The target is a 4'-phosphopantetheinyl transferase N-terminal domain-containing protein from Pseudomonadota.

Target sequence: MQKKSSSSYHAEQVLATMLPSPPFYFEICDTPKDQRALHKSELSLITGASIKRQQDFCTGRFCAHQVLEKMGYKDIPLLADQYGAPLWPSGITGSISHSGGKAAAVAVQKKTFAH

Starting nanobody (VHH), numbered sequentially rather than by an antibody scheme: QVQLVESGGGSVQAGGSLRLSCAASGKTSSIAVMGWFRQAPGKEREGVAALIRIGGITYYADSVKGRFTVSLDNAKNTVYLQMNSLKPEDTALYYCAAIKFGSRGVNLFTGYDYWGQGTQVTVSA

In silico complex, binder last:
């Protein structure tokens, strides 16, 4: 069983309860994706996964890339840590969820330097 | 084709609680977002709360944050609005609404495709 297929579930808990006040960015994707939606660097994250799991991952990453592009992060691979959580760009908190060949991604720019 | 039917409205004293329900029927698998709106007499309809079904991600109008909670029962295709610490200014006709998949945006209170008929909430001082 491919453990990396559960990685997006860890990230889901970051935003699972409530979105903050704007600005936040979201994308809801209803068309299943395949490996063509991934950055080259992301391909290793689905090595050995079932076809269904690959589709869920690719659809989730496609959604996340659309969100990141809205935030000014074009062509940025979204890799994962040792627990499978997405490694968002510095200063960003986000979540990726998927179900039944569809996905949602949300992200917000964190304000960490106001003192 | 999606039909939305609200229930659970009623009268309550300030400080009280009510729980609204919205049962969805028809092609419910096409629903991406479910939301609650309200319209008080003489006022424009405003968004109250919304939930993105995938992931259960919620968003609230500032006026209800901390008092209202939106939730979903996927098995029943039913969204709920738990309203606590109710105030007279919460008096309104409350509508359930839904957005189909294929939507994109940065605002969860626009672009709704389907609407219920509304359920009245009255909060007395």
């Amino acid at each position: 069983m491919q453990k990396k297929s559960s990685s997006s579930y860890h990230a889901e808990q970051v935003l699972a309860t409530m979105l903050p006040s704007p600005p936040f960015y979201f994308e809801i994707c209803d068309t299943p994706k395949d490996q063509r939606a991934l950055h080259k660097s992301e391909l290793s994250l689905i090595t050995g996964a079932s076809i269904k799991r690959q589709q869920d991952f690719c659809t989730g990453r496609f959604c996340a890339h659309q969100v990141l592009e809205k935030m000014g992060y074009k062509d940025i691979p979204l890799l994962a840590d040792q627990y499978g959580a997405p490694l968002w760009p510095s200063g960003i908190t986000g979540s990726i969820s998927h179900s039944g060949g569809k996905a949602a991604a949300v992200a917000v720019q964190k304000k960490t330097f106001a003192h | 084709q999606v039909q939305l039917v609200e229930s659970g409205g009623g009268s309550v004293q300030a400080g009280g609680s009510l729980r609204l329900s919205c049962a969805a029927s028809g092609k419910t698998s096409s629903i991406a977002v479910m939301g609650w709106f309200r319209q008080a007499p003489g006022k424009e309809r405003e968004g109250v709360a919304a939930l993105i079904r995938i992931g259960g991600i919620t968003y609230y109008a500032d006026s209800v944050k901390g008092r209202f909670t939106v939730s979903l029962d996927n098995a029943k295709n039913t969204v709920y609005l738990q309203m606590n610490s109710l105030k007279p200014e919460d008096t309104a006709l409350y509508y359930c609404a839904a957005i189909k998949f294929g939507s994109r945006g940065v605002n969860l209170f626009t672009g709704y495709d389907y609407w219920g008929q509304g359920t009245q909430v009255t909060v007395s001082a």

All structures and binding effects described here come from computation, and none is measured.

Trial 1 changes the binder's I to P at position 54, G to N at 55 and F to L at 101. The change is predicted to hurt binding. In the starting design, I54 in CDR2 lies against target S97, H98, K102, A103 and A104, with G55 at the margin, while F101 in CDR3 covers target I28, D30 and K102. The variant has no reliable pose, so disruption of these two patches is only a plausible explanation.

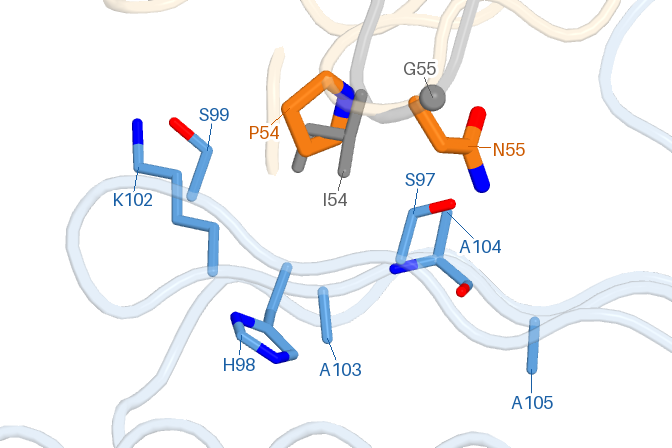
I to P at 54 and G to N at 55, overlaid on the earlier pose near target S97, H98 and K102, with old side chains gray, new ones orange and target residues blue. Dashes in these pictures mark polar contacts in a single prediction; only those that persist from model to model count as bonds in the text.

Trial 2 changes S to F at position 103 and G to W at 105. Per the model, the pair probably impairs recognition of the target. These CDR3 residues originally just graze the target, S103 at I28 and G105 at F26 and K70. The model cannot place the variant confidently, and either ring could be responsible.

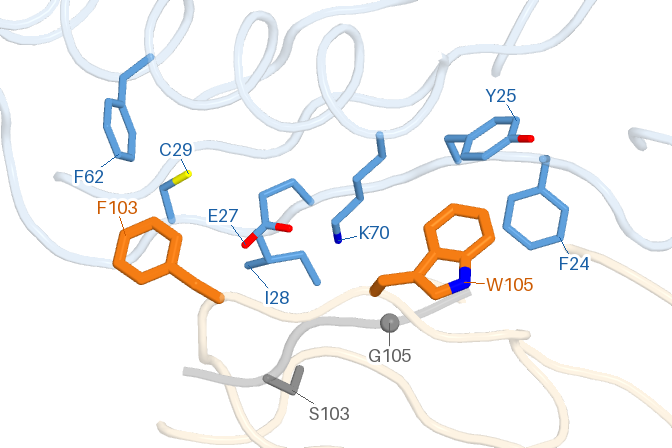
S to F at 103 and G to W at 105, with target E27, I28 and K70.

Trial 3 changes F to L at position 101 and S to R at 103. The modelled complex is less stable, and its pose is uncertain. Leucine may cover target I28, D30 and K102 less well than a flat ring does, but the arginine's effect cannot be separated out.

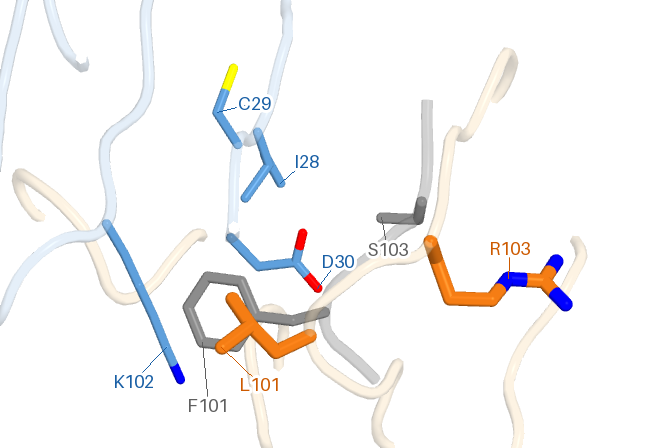
F to L at 101 and S to R at 103, overlaid on the earlier pose beside target I28, D30 and K102.

Trial 4 changes G to I at position 105. For predicted binding, the substitution is detrimental. No dependable pose emerges, though a β-branched residue may restrict a backbone that glycine leaves flexible beside target F26 and K70.

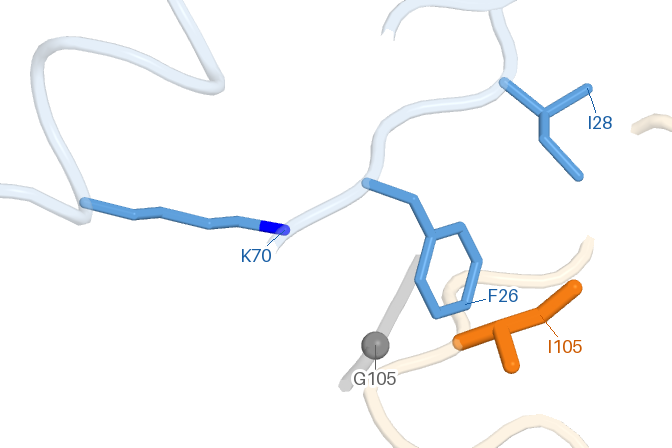
G to I at 105, overlaid on the earlier pose near target F26, I28 and K70.

Trial 5 changes G to N at position 105. This is expected to hurt binding. A small polar side chain thus serves no better than glycine near target F26, and with the pose unresolved, the contacts cannot say why.

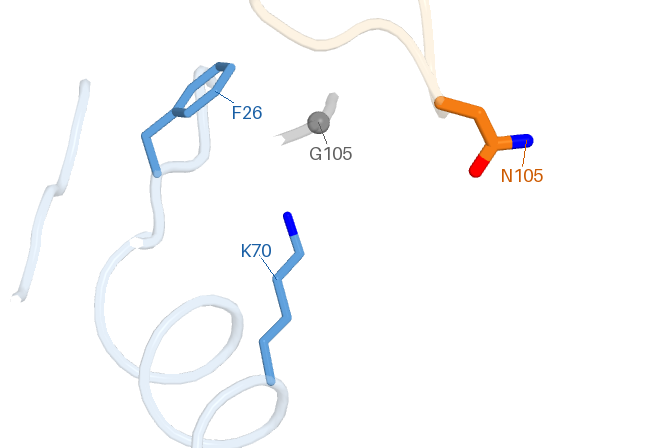
G to N at 105, overlaid on the earlier pose near target F26 and K70.

Trial 6 changes G to A at position 55 and F to I at 101. The model suggests that recognition suffers, and it settles on no clear pose. As in trials 1 and 3, the ring over target I28 gives way to an aliphatic group, but alanine near target A16 and S97 could also contribute.

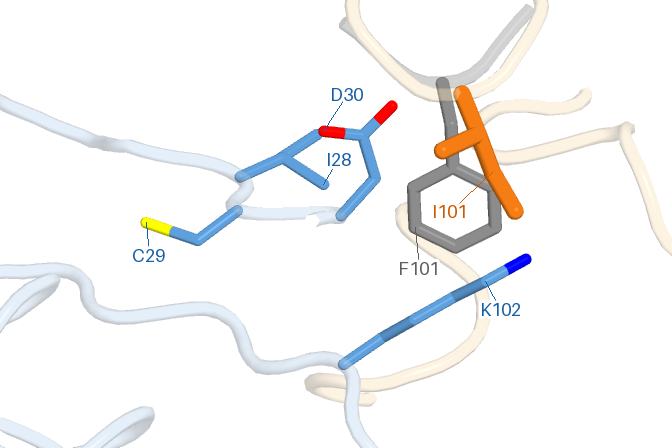
F to I at 101, overlaid on the earlier pose beside target I28, D30 and K102.

Trial 7 changes R to S at position 104. The predicted complex is more stable. The arginine rests on target E27 but brings its positive charge close to K70 on a target helix. Serine keeps the E27 contact and presumably relieves the repulsion. This variant becomes the incumbent.

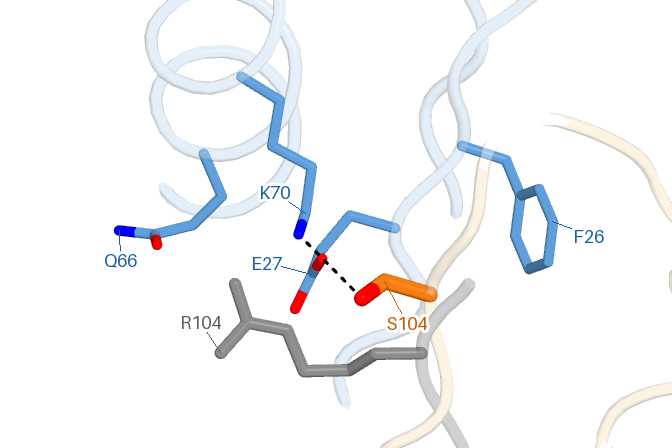
R to S at 104, with target E27 and K70.

Trial 8 changes G to P at position 55 and G to D at 102. For computed binding, the pair is strongly detrimental. The incumbent's G55 skims target L15, A16 and S97, and its G102 skims target I28. The variant cannot be placed with confidence. Proline may distort CDR2, or aspartate may sit poorly beside the nonpolar I28.

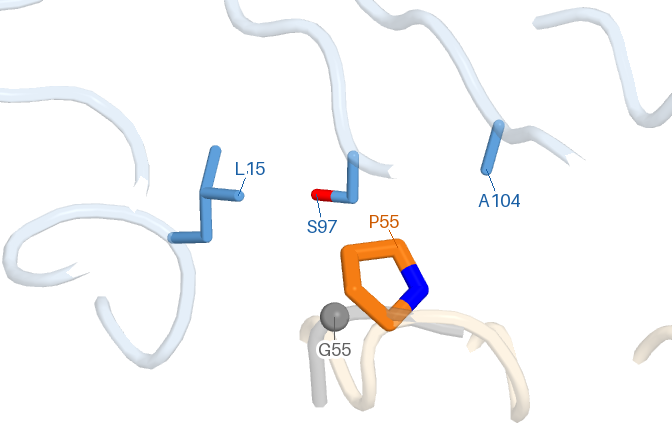
G to P at 55, overlaid on the earlier pose near target L15, S97 and A104.

Trial 9 changes Y to A at position 59 and G to M at 102. The change is predicted to hurt binding badly, and it leaves no trustworthy pose. Alanine removes a CDR2 ring that rests on target L19 and F24, while methionine adds bulk near target I28. Either could account for the loss.

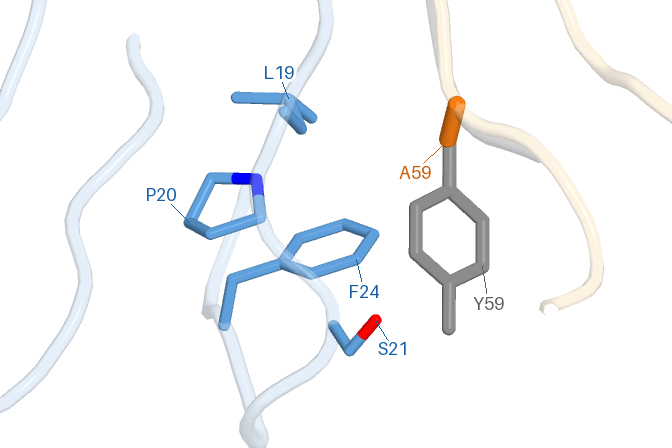
Y to A at 59, overlaid on the earlier pose beside target L19 and F24.

Trial 10 changes S to R at position 104 and V to L at 106. Per the model, the pair probably weakens recognition. Restoring arginine may revive the repulsion with target K70, and leucine alters the residue lying against target Y25. The pose is too uncertain to confirm either effect.

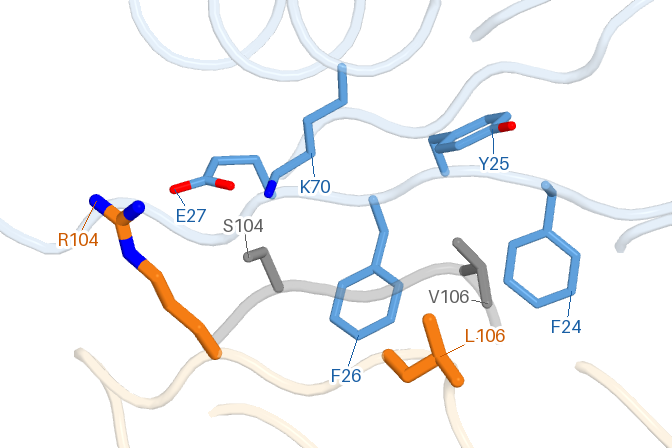
S to R at 104 and V to L at 106, overlaid on the earlier pose near target Y25, E27 and K70.

Trial 11 changes G to P at position 55, G to F at 105 and L to F at 108. The modelled complex is much less stable. In the incumbent, G105 forms a backbone hydrogen bond with target F26, and L108 nestles against target F24 and F26. The variant lacks a credible pose, and because it shares proline 55 with trial 8, the new rings need not be the cause.

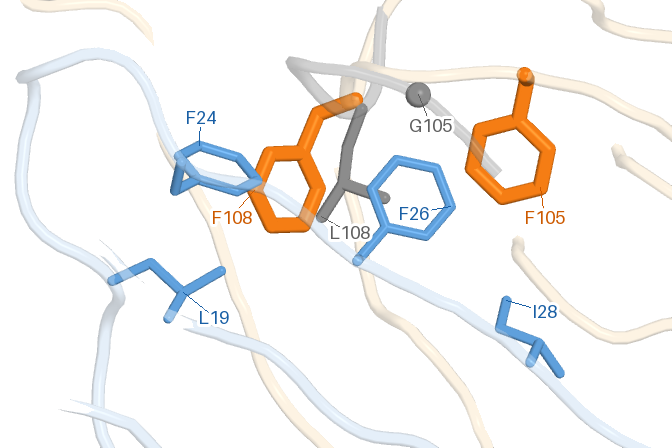
G to F at 105 and L to F at 108, overlaid on the earlier pose near target F24, F26 and I28.

Trial 12 changes G to Y at position 55 and F to W at 101. As far as predicted binding goes, this is highly detrimental. No firm pose results. Tyrosine may crowd CDR2 near target S97, or tryptophan may be too large for the patch at target I28, D30 and K102.

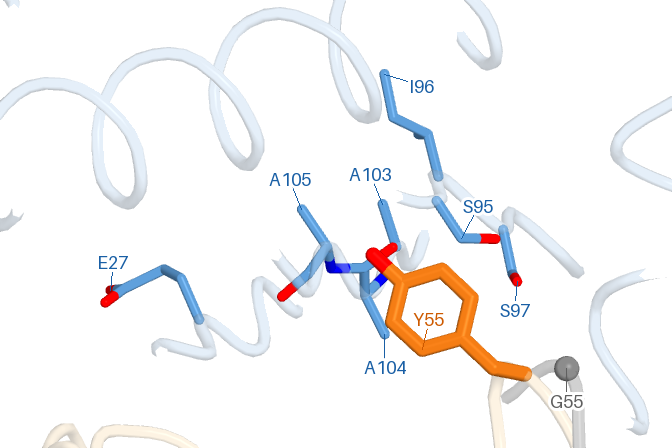
G to Y at 55, overlaid on the earlier pose near target S95, S97 and A104.

Trial 13 changes I to F at position 57, I to Q at 99 and F to Y at 101. The change is predicted to help binding. Where I57 touches target L19 and V106, F57 spreads over the strand residues S95, S97, A104 and V106. Binder Y101 keeps the contacts of F101, and position 99 has no steady contact before or after. Binder S29 loses its backbone hydrogen bond to target K102, and binder Y59 leaves target L19. Broader packing at 57 is a plausible source of the gain, though it is not tested alone. All three substitutions enter the incumbent.

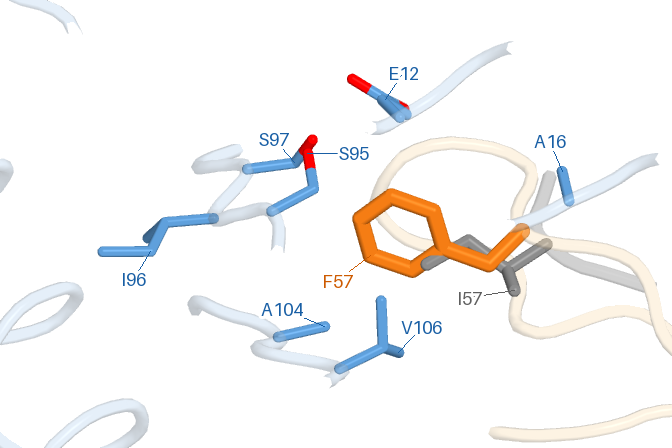
I to F at 57, with target S95, S97, A104 and V106.

Trial 14 changes V to N at position 106. Per the model, this probably enhances recognition. Asparagine stays against target Y25 but loses valine's backbone hydrogen bond with target F24. Elsewhere, binder S29 regains its bond to target K102 and binder Y59 returns to target L19. The local contacts do not explain the gain, which may reflect better seating overall. N106 is carried forward.

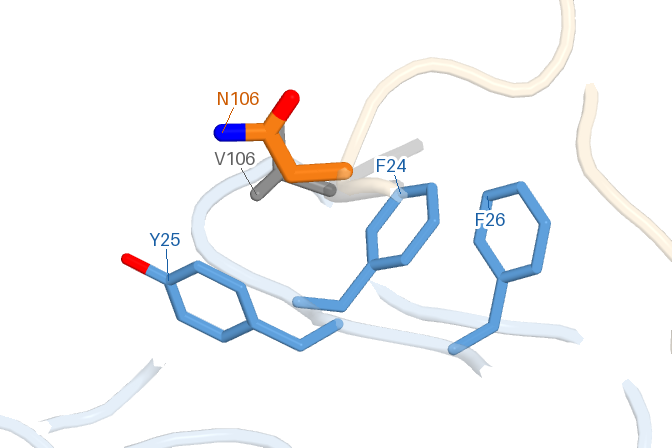
V to N at 106, with target F24, Y25 and F26.

Trial 15 changes Y to N at position 59. The computed complex is about equally stable. Tyrosine touches target L19, P22 and F24, whereas asparagine reaches only F24. The binder also loses the contact of F57 with target L19 and the backbone bonds from S29 to target K102 and from T58 to target T17. That this costs so little suggests the ring is dispensable here. The incumbent keeps Y59.

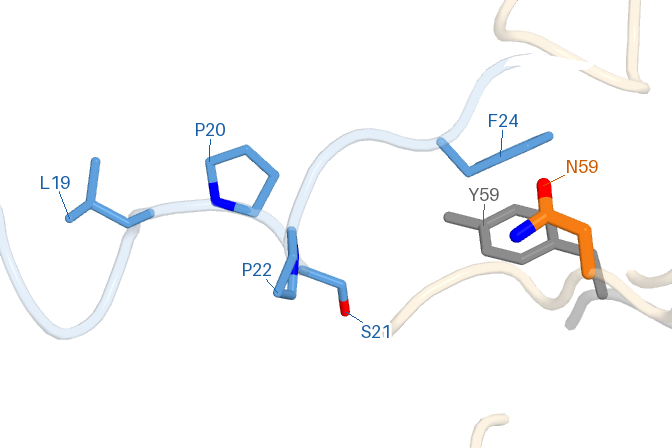
Y to N at 59, with target L19, P22 and F24.

Trial 16 changes A to Y at position 32, S to Y at 104 and L to F at 108. For predicted binding, the set is strongly detrimental. Y32 in CDR1 extends from target I28 to hydrogen-bond with D30 and K102. Y104 gives up serine's hydrogen bond to target E27 for packing on F26 and I28 and a backbone bond to K70, while F108 keeps leucine's partners. The pose shifts, and binder Y101 gains bonds to the target backbone, but the links from binder S29, Y59 and K65 to target K102, L19 and S21, respectively, disappear. The new contacts apparently do not compensate for displacing the binder.

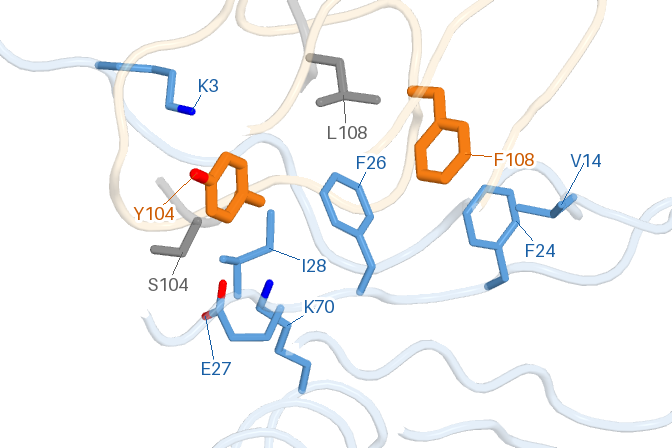
S to Y at 104 and L to F at 108, with target F24, F26, I28 and K70.

Trial 17 changes S to R at position 104 and G to Y at 105. The pair is expected to help binding. Y105 trades glycine's backbone bond with target F26 for packing on F26 and I28 and a backbone bond to target K70. R104 drops serine's hold on target E27 and makes no steady contact, which may be why its charge is now tolerated. Binder S29 and S103 lose backbone bonds to the target, and N106 leaves target Y25. The ring on a hydrophobic strand surface probably outweighs these losses, although only the pair is tested. Both substitutions join the incumbent.

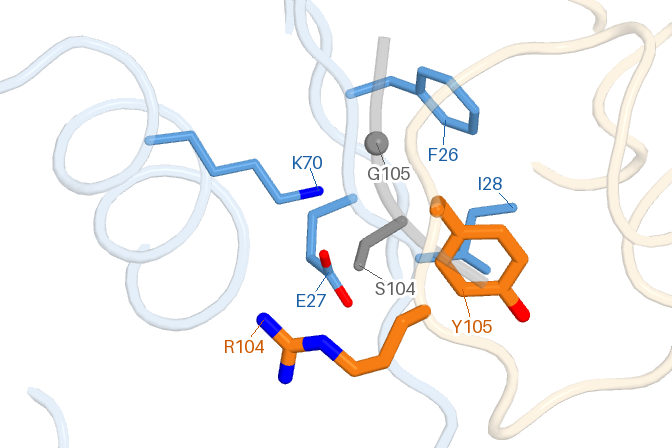
S to R at 104 and G to Y at 105, with target F26, E27, I28 and K70.

Trial 18 changes Y to H at position 101. The model indicates poorer recognition. Histidine keeps target D30 and K102 but no longer reaches I28, and binder Y105 loses its bond to target K70. The smaller, more polar ring seems to cover the hydrophobic part of this patch less well. The incumbent keeps Y101.

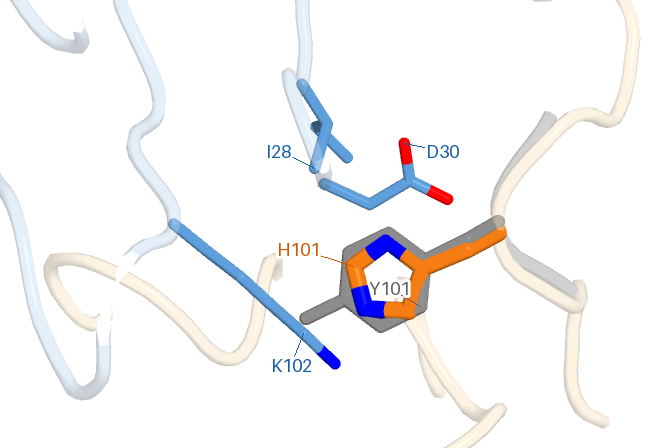
Y to H at 101, with target I28, D30 and K102.

Trial 19 changes T to L at position 58. The predicted complex is less stable. Leucine preserves the backbone hydrogen bonds with target T17 and L19 and adds packing on target L15, while binder F57 picks up target S97 and A104. These contacts do not explain the decline, though threonine may better suit an extended backbone. T58 stays.

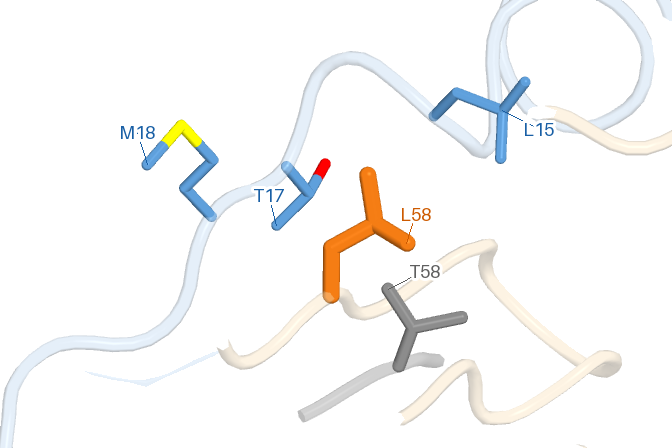
T to L at 58, with target L15, T17 and M18.

The best design overall comes from trial 17. It differs from the start by F57, Q99, Y101, Y105 and N106, with position 104 back to arginine. Its interface is modelled with confidence, and it is predicted to bind far better than the starting design.

Final sequence: QVQLVESGGGSVQAGGSLRLSCAASGKTSSIAVMGWFRQAPGKEREGVAALIRIGGFTYYADSVKGRFTVSLDNAKNTVYLQMNSLKPEDTALYYCAAQKYGSRYNNLFTGYDYWGQGTQVTVSA

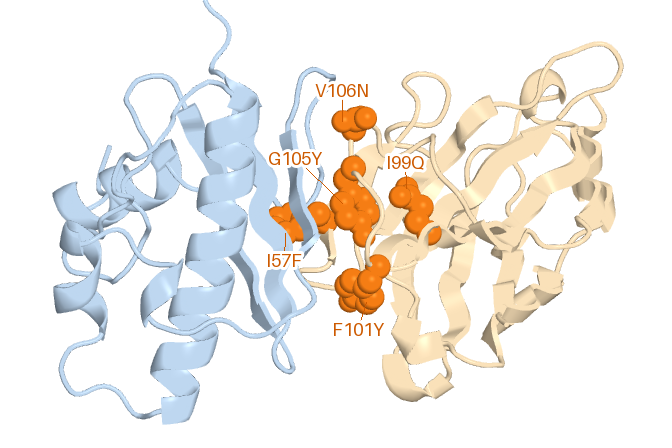
The whole final complex, with the target pale blue, the binder pale orange and side chains that differ from the start as orange spheres.

The predictions favor a binder that covers the target's exposed strands with nonpolar and aromatic side chains. Around target F24, F26 and I28, that means A32, I52 and L108, together with tyrosine at 105, where isoleucine or asparagine does worse than glycine. Position 101 suits a phenylalanine or tyrosine ring spanning target I28, D30 and K102. In CDR2, I54 covers the patch around target H98 and A103, F57 lies on target L19, S95 and V106, and T58 pairs with the backbone of target T17 and L19. Binder Y59 and Y60 rest on the same target loop, although 59 tolerates asparagine, and asparagine is preferred to valine at binder position 106.

The predictions argue against a positive charge held close to target K70, histidine at 101, leucine at 58 and added bulk that shifts the pose. The binder's glycines at 55 and 102 are safest left alone, since every variant replacing them fares worse, though always alongside other substitutions.